The target is a plastocyanin-like domain-containing protein from Rhodobacterales.

Target sequence: MPAQPWRQFEKNEMVKIKLVNQTAFPHAMHLHGHHFYELSEDGEVGDFRDTALIGARASQGILCCFDNPGNWMLHCHMLSHSMGGMKTWIKVG

Starting antibody Fv, numbered sequentially along each chain: VH: QITLKESGPTLVKPTQTLTLTCSFSGFAITTLGEGVGWIRQPPGKALEWLALILGEFVKSHTTSLKTRLTISKDTSKNQVVLTMTNMDPVDTATYYCARVPFGETYRILLIPIWGQGTTVTVSS VL: ELVLTQPPSVSAAPGQKVTISCSGSSSDFAGMSVSWYQQLPGTAPKLLIYDNNKRQSGIPDRFSGSKSGTSATLGITGLQTGDEADYYCGTFVHSQFIPVFGGGTELTVL

This is the structural model for those sequences.
């Protein structure tokens, strides 16, 4: 695990995040400790999930309410590779 | 002082599209901590939530009416617009817009300030 | 899909106490916060109570709220004829990012 978090958030902060997959493979982005809303391109709030599926060279907007203080893992899996993945973490509060 | 006021037609024929405008002052919806919602109340019946808009373009709609509703913001004005298609006599109601703050209260339903409401009758 | 159920009506004499219940159709309701609104005849709703038991500014302390896992309650003491109104509970359904209201309760002060 990296010594520094990817990002820090204040407790109860509501944040819109754009997840961008610049790779040639689909990714699953999983955030521990929180759920988030998938956003359509026009801003409509969609499914409430803990994992975003982002196609090759695609992006996905999410809306997350960071209401759970702590240090939480964030990891990404390449859906076409069972052993692939990246891990980082966020700090809340 | 925070105020909201609804405007639009008071009489609509079945199948027509209703467009209502919420004009507000004393706050802005430029951040995700502030929103405007629409609620309706048929005569003698309960309050029914319709739609919400936060900040620039985050929005949600009540599931049963989602295909008929559009909510948007006029970026040049403090106005929020609700459009409802294919009106039917059962949609006759008083329509309210209201301030919905979301900052530290985003997990809590908080509707502290409502407009006066506008009554819309749907009749052939 | 969460439904909030309230009694259709309650009544009591001036000076008395009344409670109005709000029950959720899903066990998820136990972890959710409730707000209460008063609607006087011919007027827009007014926020009374939020976050289960917090009074909005300007609301007298004879209005109170509580929540026990399976239901929420609005309490009104020292009833006045001016309390005659419809009362609604409401909550925010996080999974759908929308509010939901109860069916409302008509309070009559006899």
């Amino acid at each position: 695990m990296p010594a520094q978090p990817w990002r820090q958030f204040e407790k109860n902060e509501m944040v819109k995040i754009k997840l961008v997959n610049q790779t040639a493979f689909p990714h699953a982005m999983h955030l521990h400790g929180h759920h988030f809303y998938e956003l359509s391109e026009d801003g409509e709030v969609g499914d409430f999930r803990d994992t975003a599926l982002i196609g090759a060279r695609a992006s996905q907007g999410i809306l997350c309410c960071f209401d759970n203080p702590g240090n939480w893992m964030l990891h990404c899996h390449m859906l076409s590779h069972s052993m692939g993945g990246m891990k980082t973490w966020i700090k809340v509060g | 002082q925070i105020t909201l006021k609804e405007s639009g037609p008071t009489l609509v024929k079945p199948t027509q599209t209703l467009t209502l405008t919420c004009s507000f002052s004393g706050f802005a919806i430029t951040t995700l901590g502030e929103g405007v919602g629409w609620i309706r109340q048929p005569p003698g019946k309960a309050l029914e939530w319709l739609a919400l808009i936060l900040g620039e373009f985050v929005k949600s709609h009540t599931t049963s009416l989602k295909t008929r509703l559009t909510i948007s913001k006029d970026t040049s004005k403090n106005q929020v617009v609700l459009t409802m298609t294919n009106m039917d006599p059962v949609d006759t109601a008083t329509y309210y817009c209201a301030r919905v703050p979301f900052g530290e209260t985003y997990r809590i339903l908080l509707i502290p300030i409502w407009g006066q409401g506008t009554t819309v009758t749907v009749s052939s | 899909e969460l439904v909030l159920t309230q009694p259709p009506s309650v009544s009591a004499a001036p000076g008395q106490k009344v409670t109005i219940s709000c029950s959720g159709s899903s066990s998820d309701f136990a972890g959710m916060s409730v707000s209460w609104y008063q609607q006087l005849p011919g007027t827009a709703p007014k926020l009374l109570i939020y976050d289960n038991n917090k009074r909005q500014s300007g609301i007298p302390d004879r209005f109170s709220g509580s929540k026990s896992g399976t239901s929420a309650t609005l309490g009104i003491t020292g009833l006045q004829t001016g309390d005659e109104a419809d009362y609604y509970c409401g909550t925010f359904v996080h999974s759908q990012f929308i509010p939901v209201f109860g069916g409302g309760t008509e309070l009559t002060v006899l």

All structures and changes in binding described here are computed predictions, not measurements.

## Round 1: heavy 59 and 102, light 97

What happens when heavy K59S, heavy F102I and light F97Y enter the starting design, our first reference?

Result: Predicted affinity falls. In the reference, heavy K59 forms backbone hydrogen bonds with target G43 and V45, heavy F102 rests on target M14, and light F97 lies against target Y37, V45 and L63. The variant cannot be placed reliably, so its contacts offer no explanation.

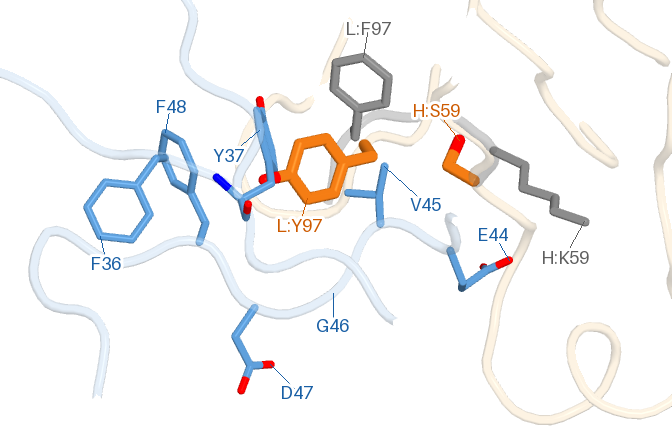
Light F97Y and heavy K59S, overlaid on the reference pose near target Y37, E44 and V45, with old side chains gray, new ones orange and target residues blue. Dashes in these pictures mark polar contacts in a single prediction; the description keeps to bonds found in a majority of the models.

## Round 2: heavy 102, 106 and 107

How does CDR-H3 respond to heavy F102Y, Y106P and R107G?

Result: The trio is expected to hurt and is dropped. It removes the side chains through which heavy Y106 hydrogen-bonds to target D67 and heavy R107 forms a salt bridge with it. The new pose is uncertain, however, and no single substitution can be blamed.

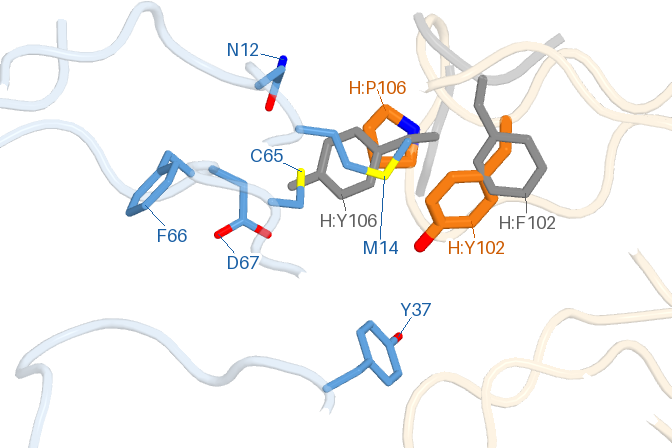
Heavy Y106P and F102Y near target M14, C65 and D67.

## Round 3: heavy 59

What does heavy K59L do alone?

Result: It comes out behind in the prediction, so lysine stays. Leucine could in principle make the same backbone bonds to target G43 and V45, but no dependable pose emerges. Lysine's side chain may better suit the acidic loop containing target D42 and E44.

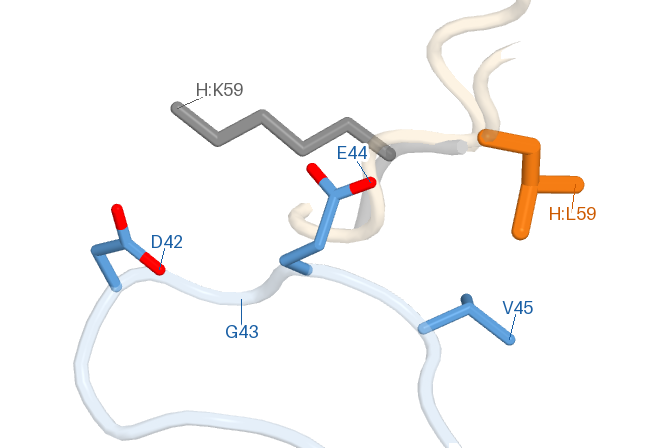
Heavy K59L, overlaid on the reference pose beside target D42 to V45.

## Round 4: heavy 106

And heavy Y106P by itself?

Result: Predicted affinity rises, and this becomes the reference. Proline gives up tyrosine's hydrogen bond to target D67, keeps contact with M14 and C65, and adds N12. Its compact ring may fit more closely or stiffen the loop. The setback in round 2 therefore seems to involve its companions.

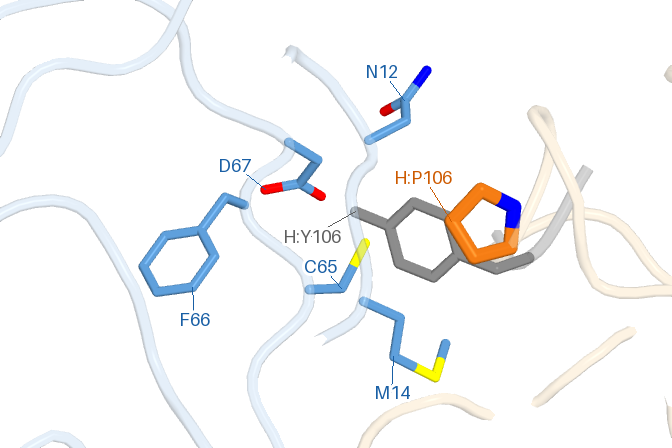
Heavy Y106P among target N12, M14, C65 and D67.

## Round 5: heavy 60

Which way does heavy S60F, in CDR-H2, move binding?

Result: Predicted affinity falls, and serine is kept. Serine only grazes target E44 and V45, while the phenylalanine variant has no trustworthy placement. Crowding is possible, though the contacts cannot show it.

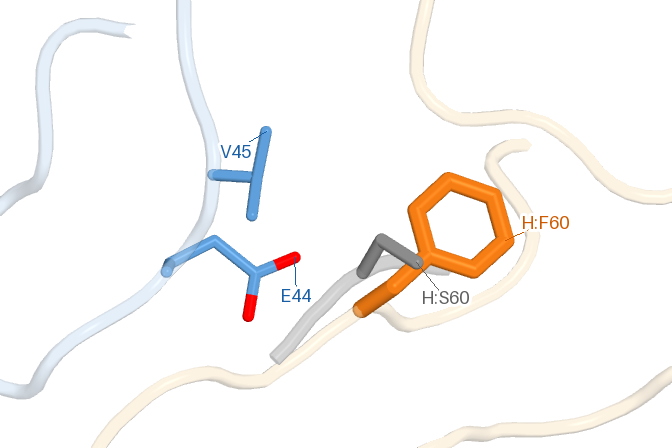
Heavy S60F beside target E44 and V45.

## Round 6: heavy 57

What about heavy F57D, in the same loop?

Result: It comes out far ahead in the prediction and is the new reference. Phenylalanine lies against target K16, D42 and G43, whereas aspartate just brushes the last two. Meanwhile, heavy K59 gains contact with target E44. Replacing a bulky hydrophobic ring may let CDR-H2 settle against this polar surface.

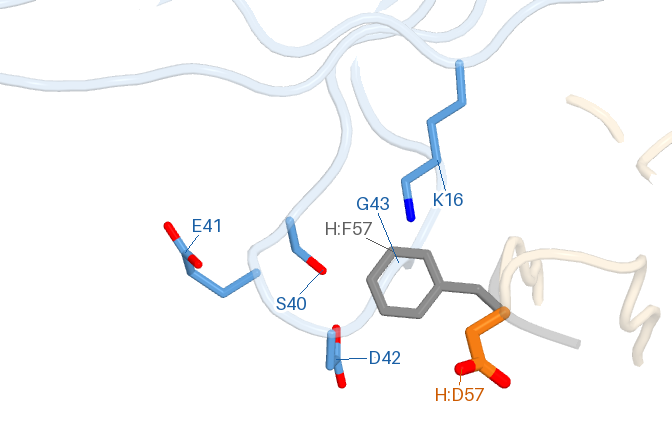
Heavy F57D near target K16, D42 and G43.

## Round 7: heavy 57, 59 and 60

How do heavy D57R, K59R and S60T fare together?

Result: They are expected to hurt badly, and none is kept. Heavy positions 57 and 60 still make only glancing contact. Heavy R59 retains lysine's hydrogen bonds but no longer leans on target E44. Heavy E56 loses its backbone hydrogen bond to target K16, although light H94 gains a bond to target Y37. Extra positive charge near an acidic loop is apparently not enough.

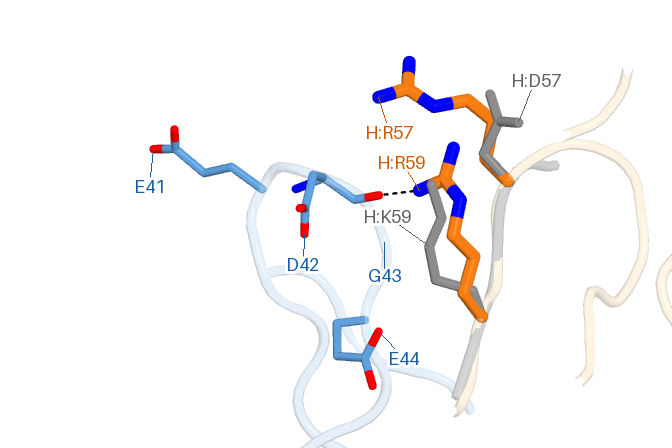
Heavy K59R and D57R beside target E41 to E44.

## Round 8: heavy 32

What follows from heavy L32W in CDR-H1?

Result: Predicted affinity falls sharply, so leucine remains. Leucine covers target M14, V15, K16 and L63, while tryptophan misses V15. Light F97 also loses contact with target M14, as heavy V58 reaches target L39. The larger ring probably shifts the fit over this patch.

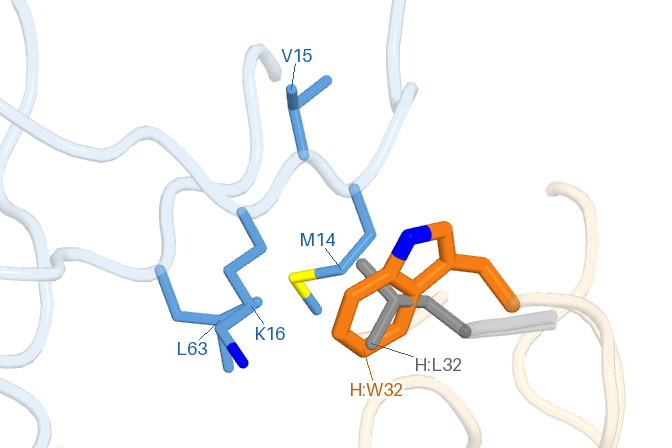
Heavy L32W against target M14, V15, K16 and L63.

## Round 9: heavy 33 and 107, light 95

What do heavy G33M, heavy R107L and light S95F do in combination?

Result: The set is expected to help, and all three enter the reference. Heavy M33 reaches target M14, where glycine has no lasting contact. Heavy L107 trades the salt bridge to target D67 for contact with C65. Light F95 rests on target F48, which serine only skims. Elsewhere, heavy V58 gains target L39 and light F97 loses target M14. Broader hydrophobic contact plausibly explains the gain, but the credit cannot be divided.

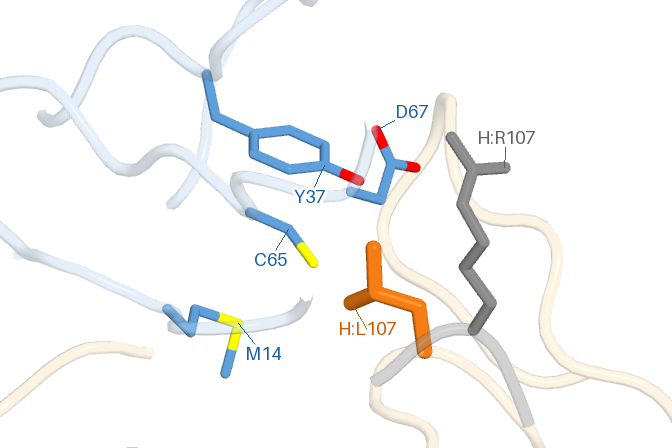
Heavy R107L near target C65 and D67.

## Round 10: heavy 57

Where does heavy D57S lead?

Result: It comes out behind in the prediction, and aspartate stays. Serine swaps faint contact with target D42 and G43 for a hydrogen bond to K16, but heavy E56 loses its own bond to that lysine. Heavy L32 leaves target L63, and heavy V58 shifts from target L39 to K16. The new bond seems not to repay these losses.

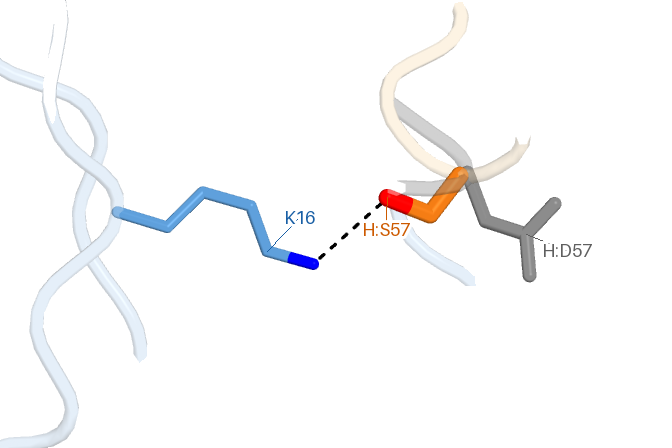
Heavy D57S beside target K16.

## Round 11: heavy 59 and 102, light 97

What is the effect of heavy K59E, heavy F102Y and light F97L?

Result: Predicted affinity falls steeply, leaving the reference unchanged. Heavy E59 keeps the backbone pairing, but loses the hydrogen bond to target D42 and brings a like charge close to E44. Light L97 no longer reaches target L63, while heavy Y102 still meets target M14. Repulsion and lost packing are both plausible causes.

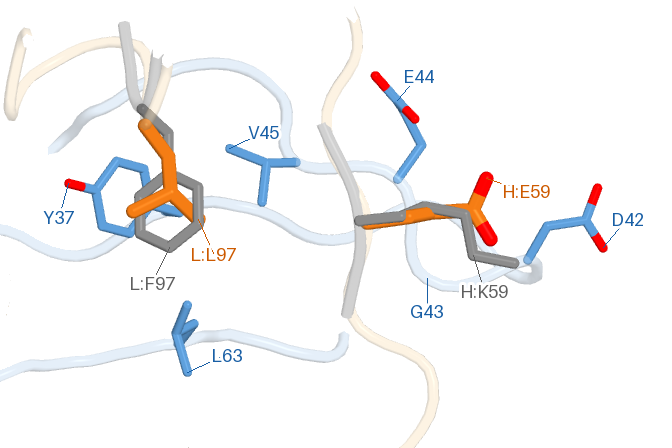
Heavy K59E and light F97L near target Y37, D42, E44 and L63.

## Round 12: heavy 60

How does heavy S60Y compare with the reference?

Result: It is expected to hurt and is set aside. Serine skims target E44 and V45, and tyrosine only E44. Heavy K66 loses its salt bridge to target E44, and light F97 loses target L63. Together with round 5, this suggests little room for a ring here.

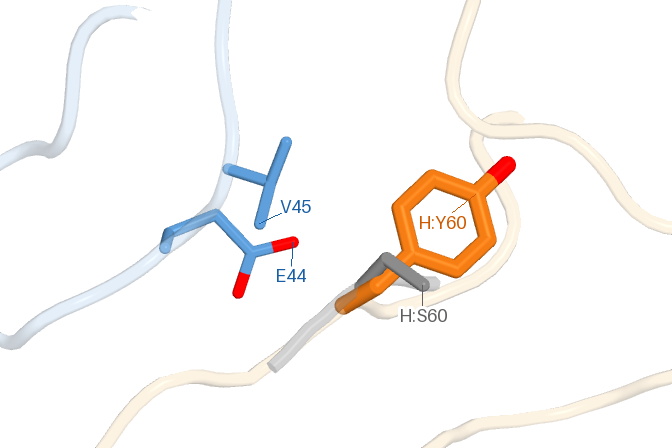
Heavy S60Y near target E44 and V45.

## Round 13: heavy 57

What does heavy D57N bring?

Result: Predicted affinity holds about level, and the reference keeps aspartate. Asparagine hydrogen-bonds to the backbone of target D42, which aspartate merely brushes. Since the two are similar in shape, size and polarity seem to matter more here than negative charge.

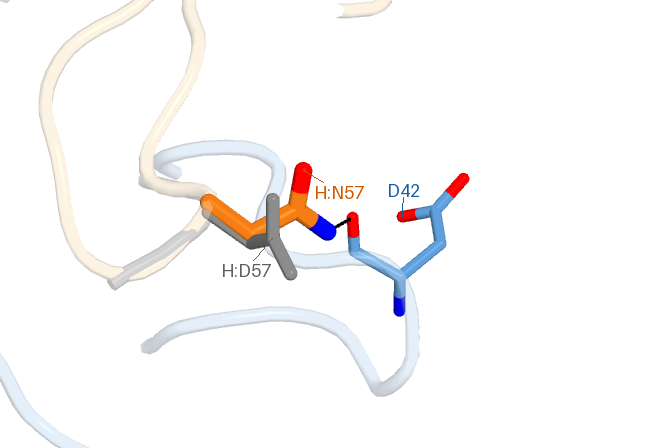
Heavy D57N beside target D42.

## Round 14: heavy 58

And heavy V58N, one position along?

Result: It comes out far behind in the prediction, so valine stays. Valine sits against target L39, whereas asparagine hydrogen-bonds to target K16 and the backbone of G43. These bonds probably cannot offset losing hydrophobic contact and stripping water from an amide.

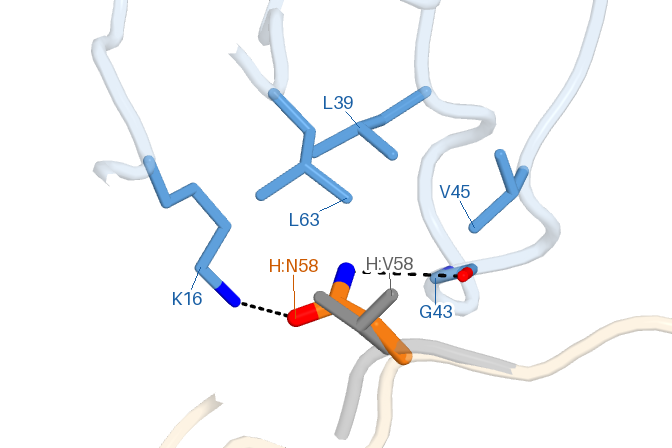
Heavy V58N among target K16, L39 and G43.

## Round 15: light 97

What happens with light F97R in CDR-L3?

Result: It is expected to hurt greatly and is not kept. Arginine preserves phenylalanine's contacts with target Y37 and V45 but loses L63. A flexible, charged side chain likely suits this largely nonpolar patch poorly.

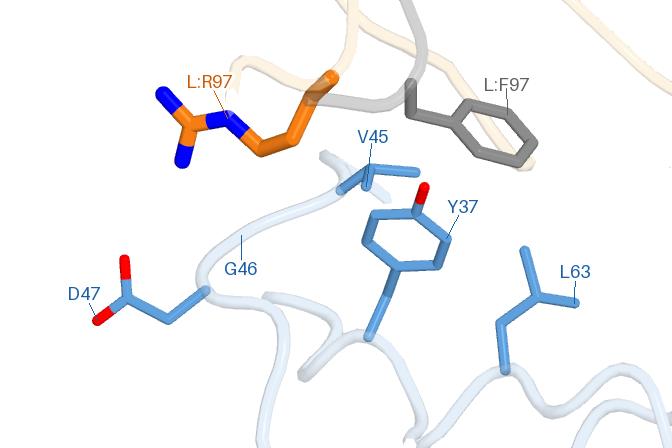
Light F97R near target Y37, V45 and L63.

## What the predictions favor

The best design is the one from round 9, carrying heavy G33M, F57D, Y106P and R107L with light S95F. It comes out far ahead of the start in the prediction, with a confidently modelled interface.

Final sequence: VH: QITLKESGPTLVKPTQTLTLTCSFSGFAITTLMEGVGWIRQPPGKALEWLALILGEDVKSHTTSLKTRLTISKDTSKNQVVLTMTNMDPVDTATYYCARVPFGETPLILLIPIWGQGTTVTVSS VL: ELVLTQPPSVSAAPGQKVTISCSGSSSDFAGMSVSWYQQLPGTAPKLLIYDNNKRQSGIPDRFSGSKSGTSATLGITGLQTGDEADYYCGTFVHFQFIPVFGGGTELTVL

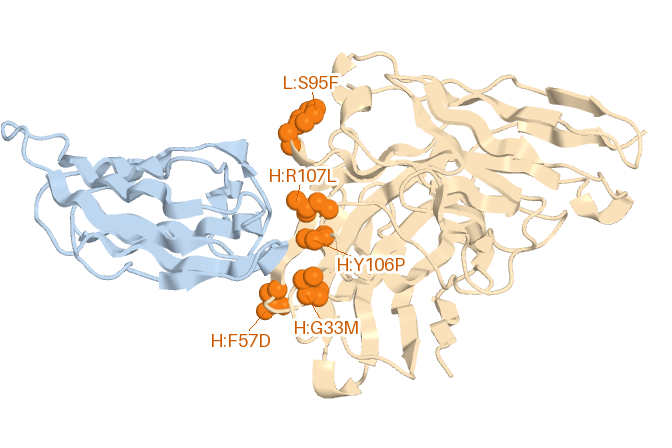
The final complex, with the target pale blue, the binder pale orange and side chains that differ from the start as orange spheres.

On and around the target's strands, the predictions favor well-fitted hydrophobic side chains. Heavy L32, M33 and F102 gather around target M14, heavy V58 meets target L39, and heavy P106 and L107 cover target C65. Light F95 rests on target F48, and light F97 spans target Y37, V45 and L63. Heavy M33, heavy L107 and light F95 are supported only as a group.

Along the target's loop from D42 to V45, they favor backbone pairing and polar partners: lysine at heavy 59, with heavy H61 and K66 engaging target E44. Heavy 57 does best with aspartate or asparagine, and heavy 60 with a small serine.

They disfavor aromatic rings at heavy 57 and 60, tryptophan at heavy 32, leucine at heavy 59, asparagine at heavy 58 and arginine at light 97. In these models, a new hydrogen bond does not pay when it comes at the cost of hydrophobic packing.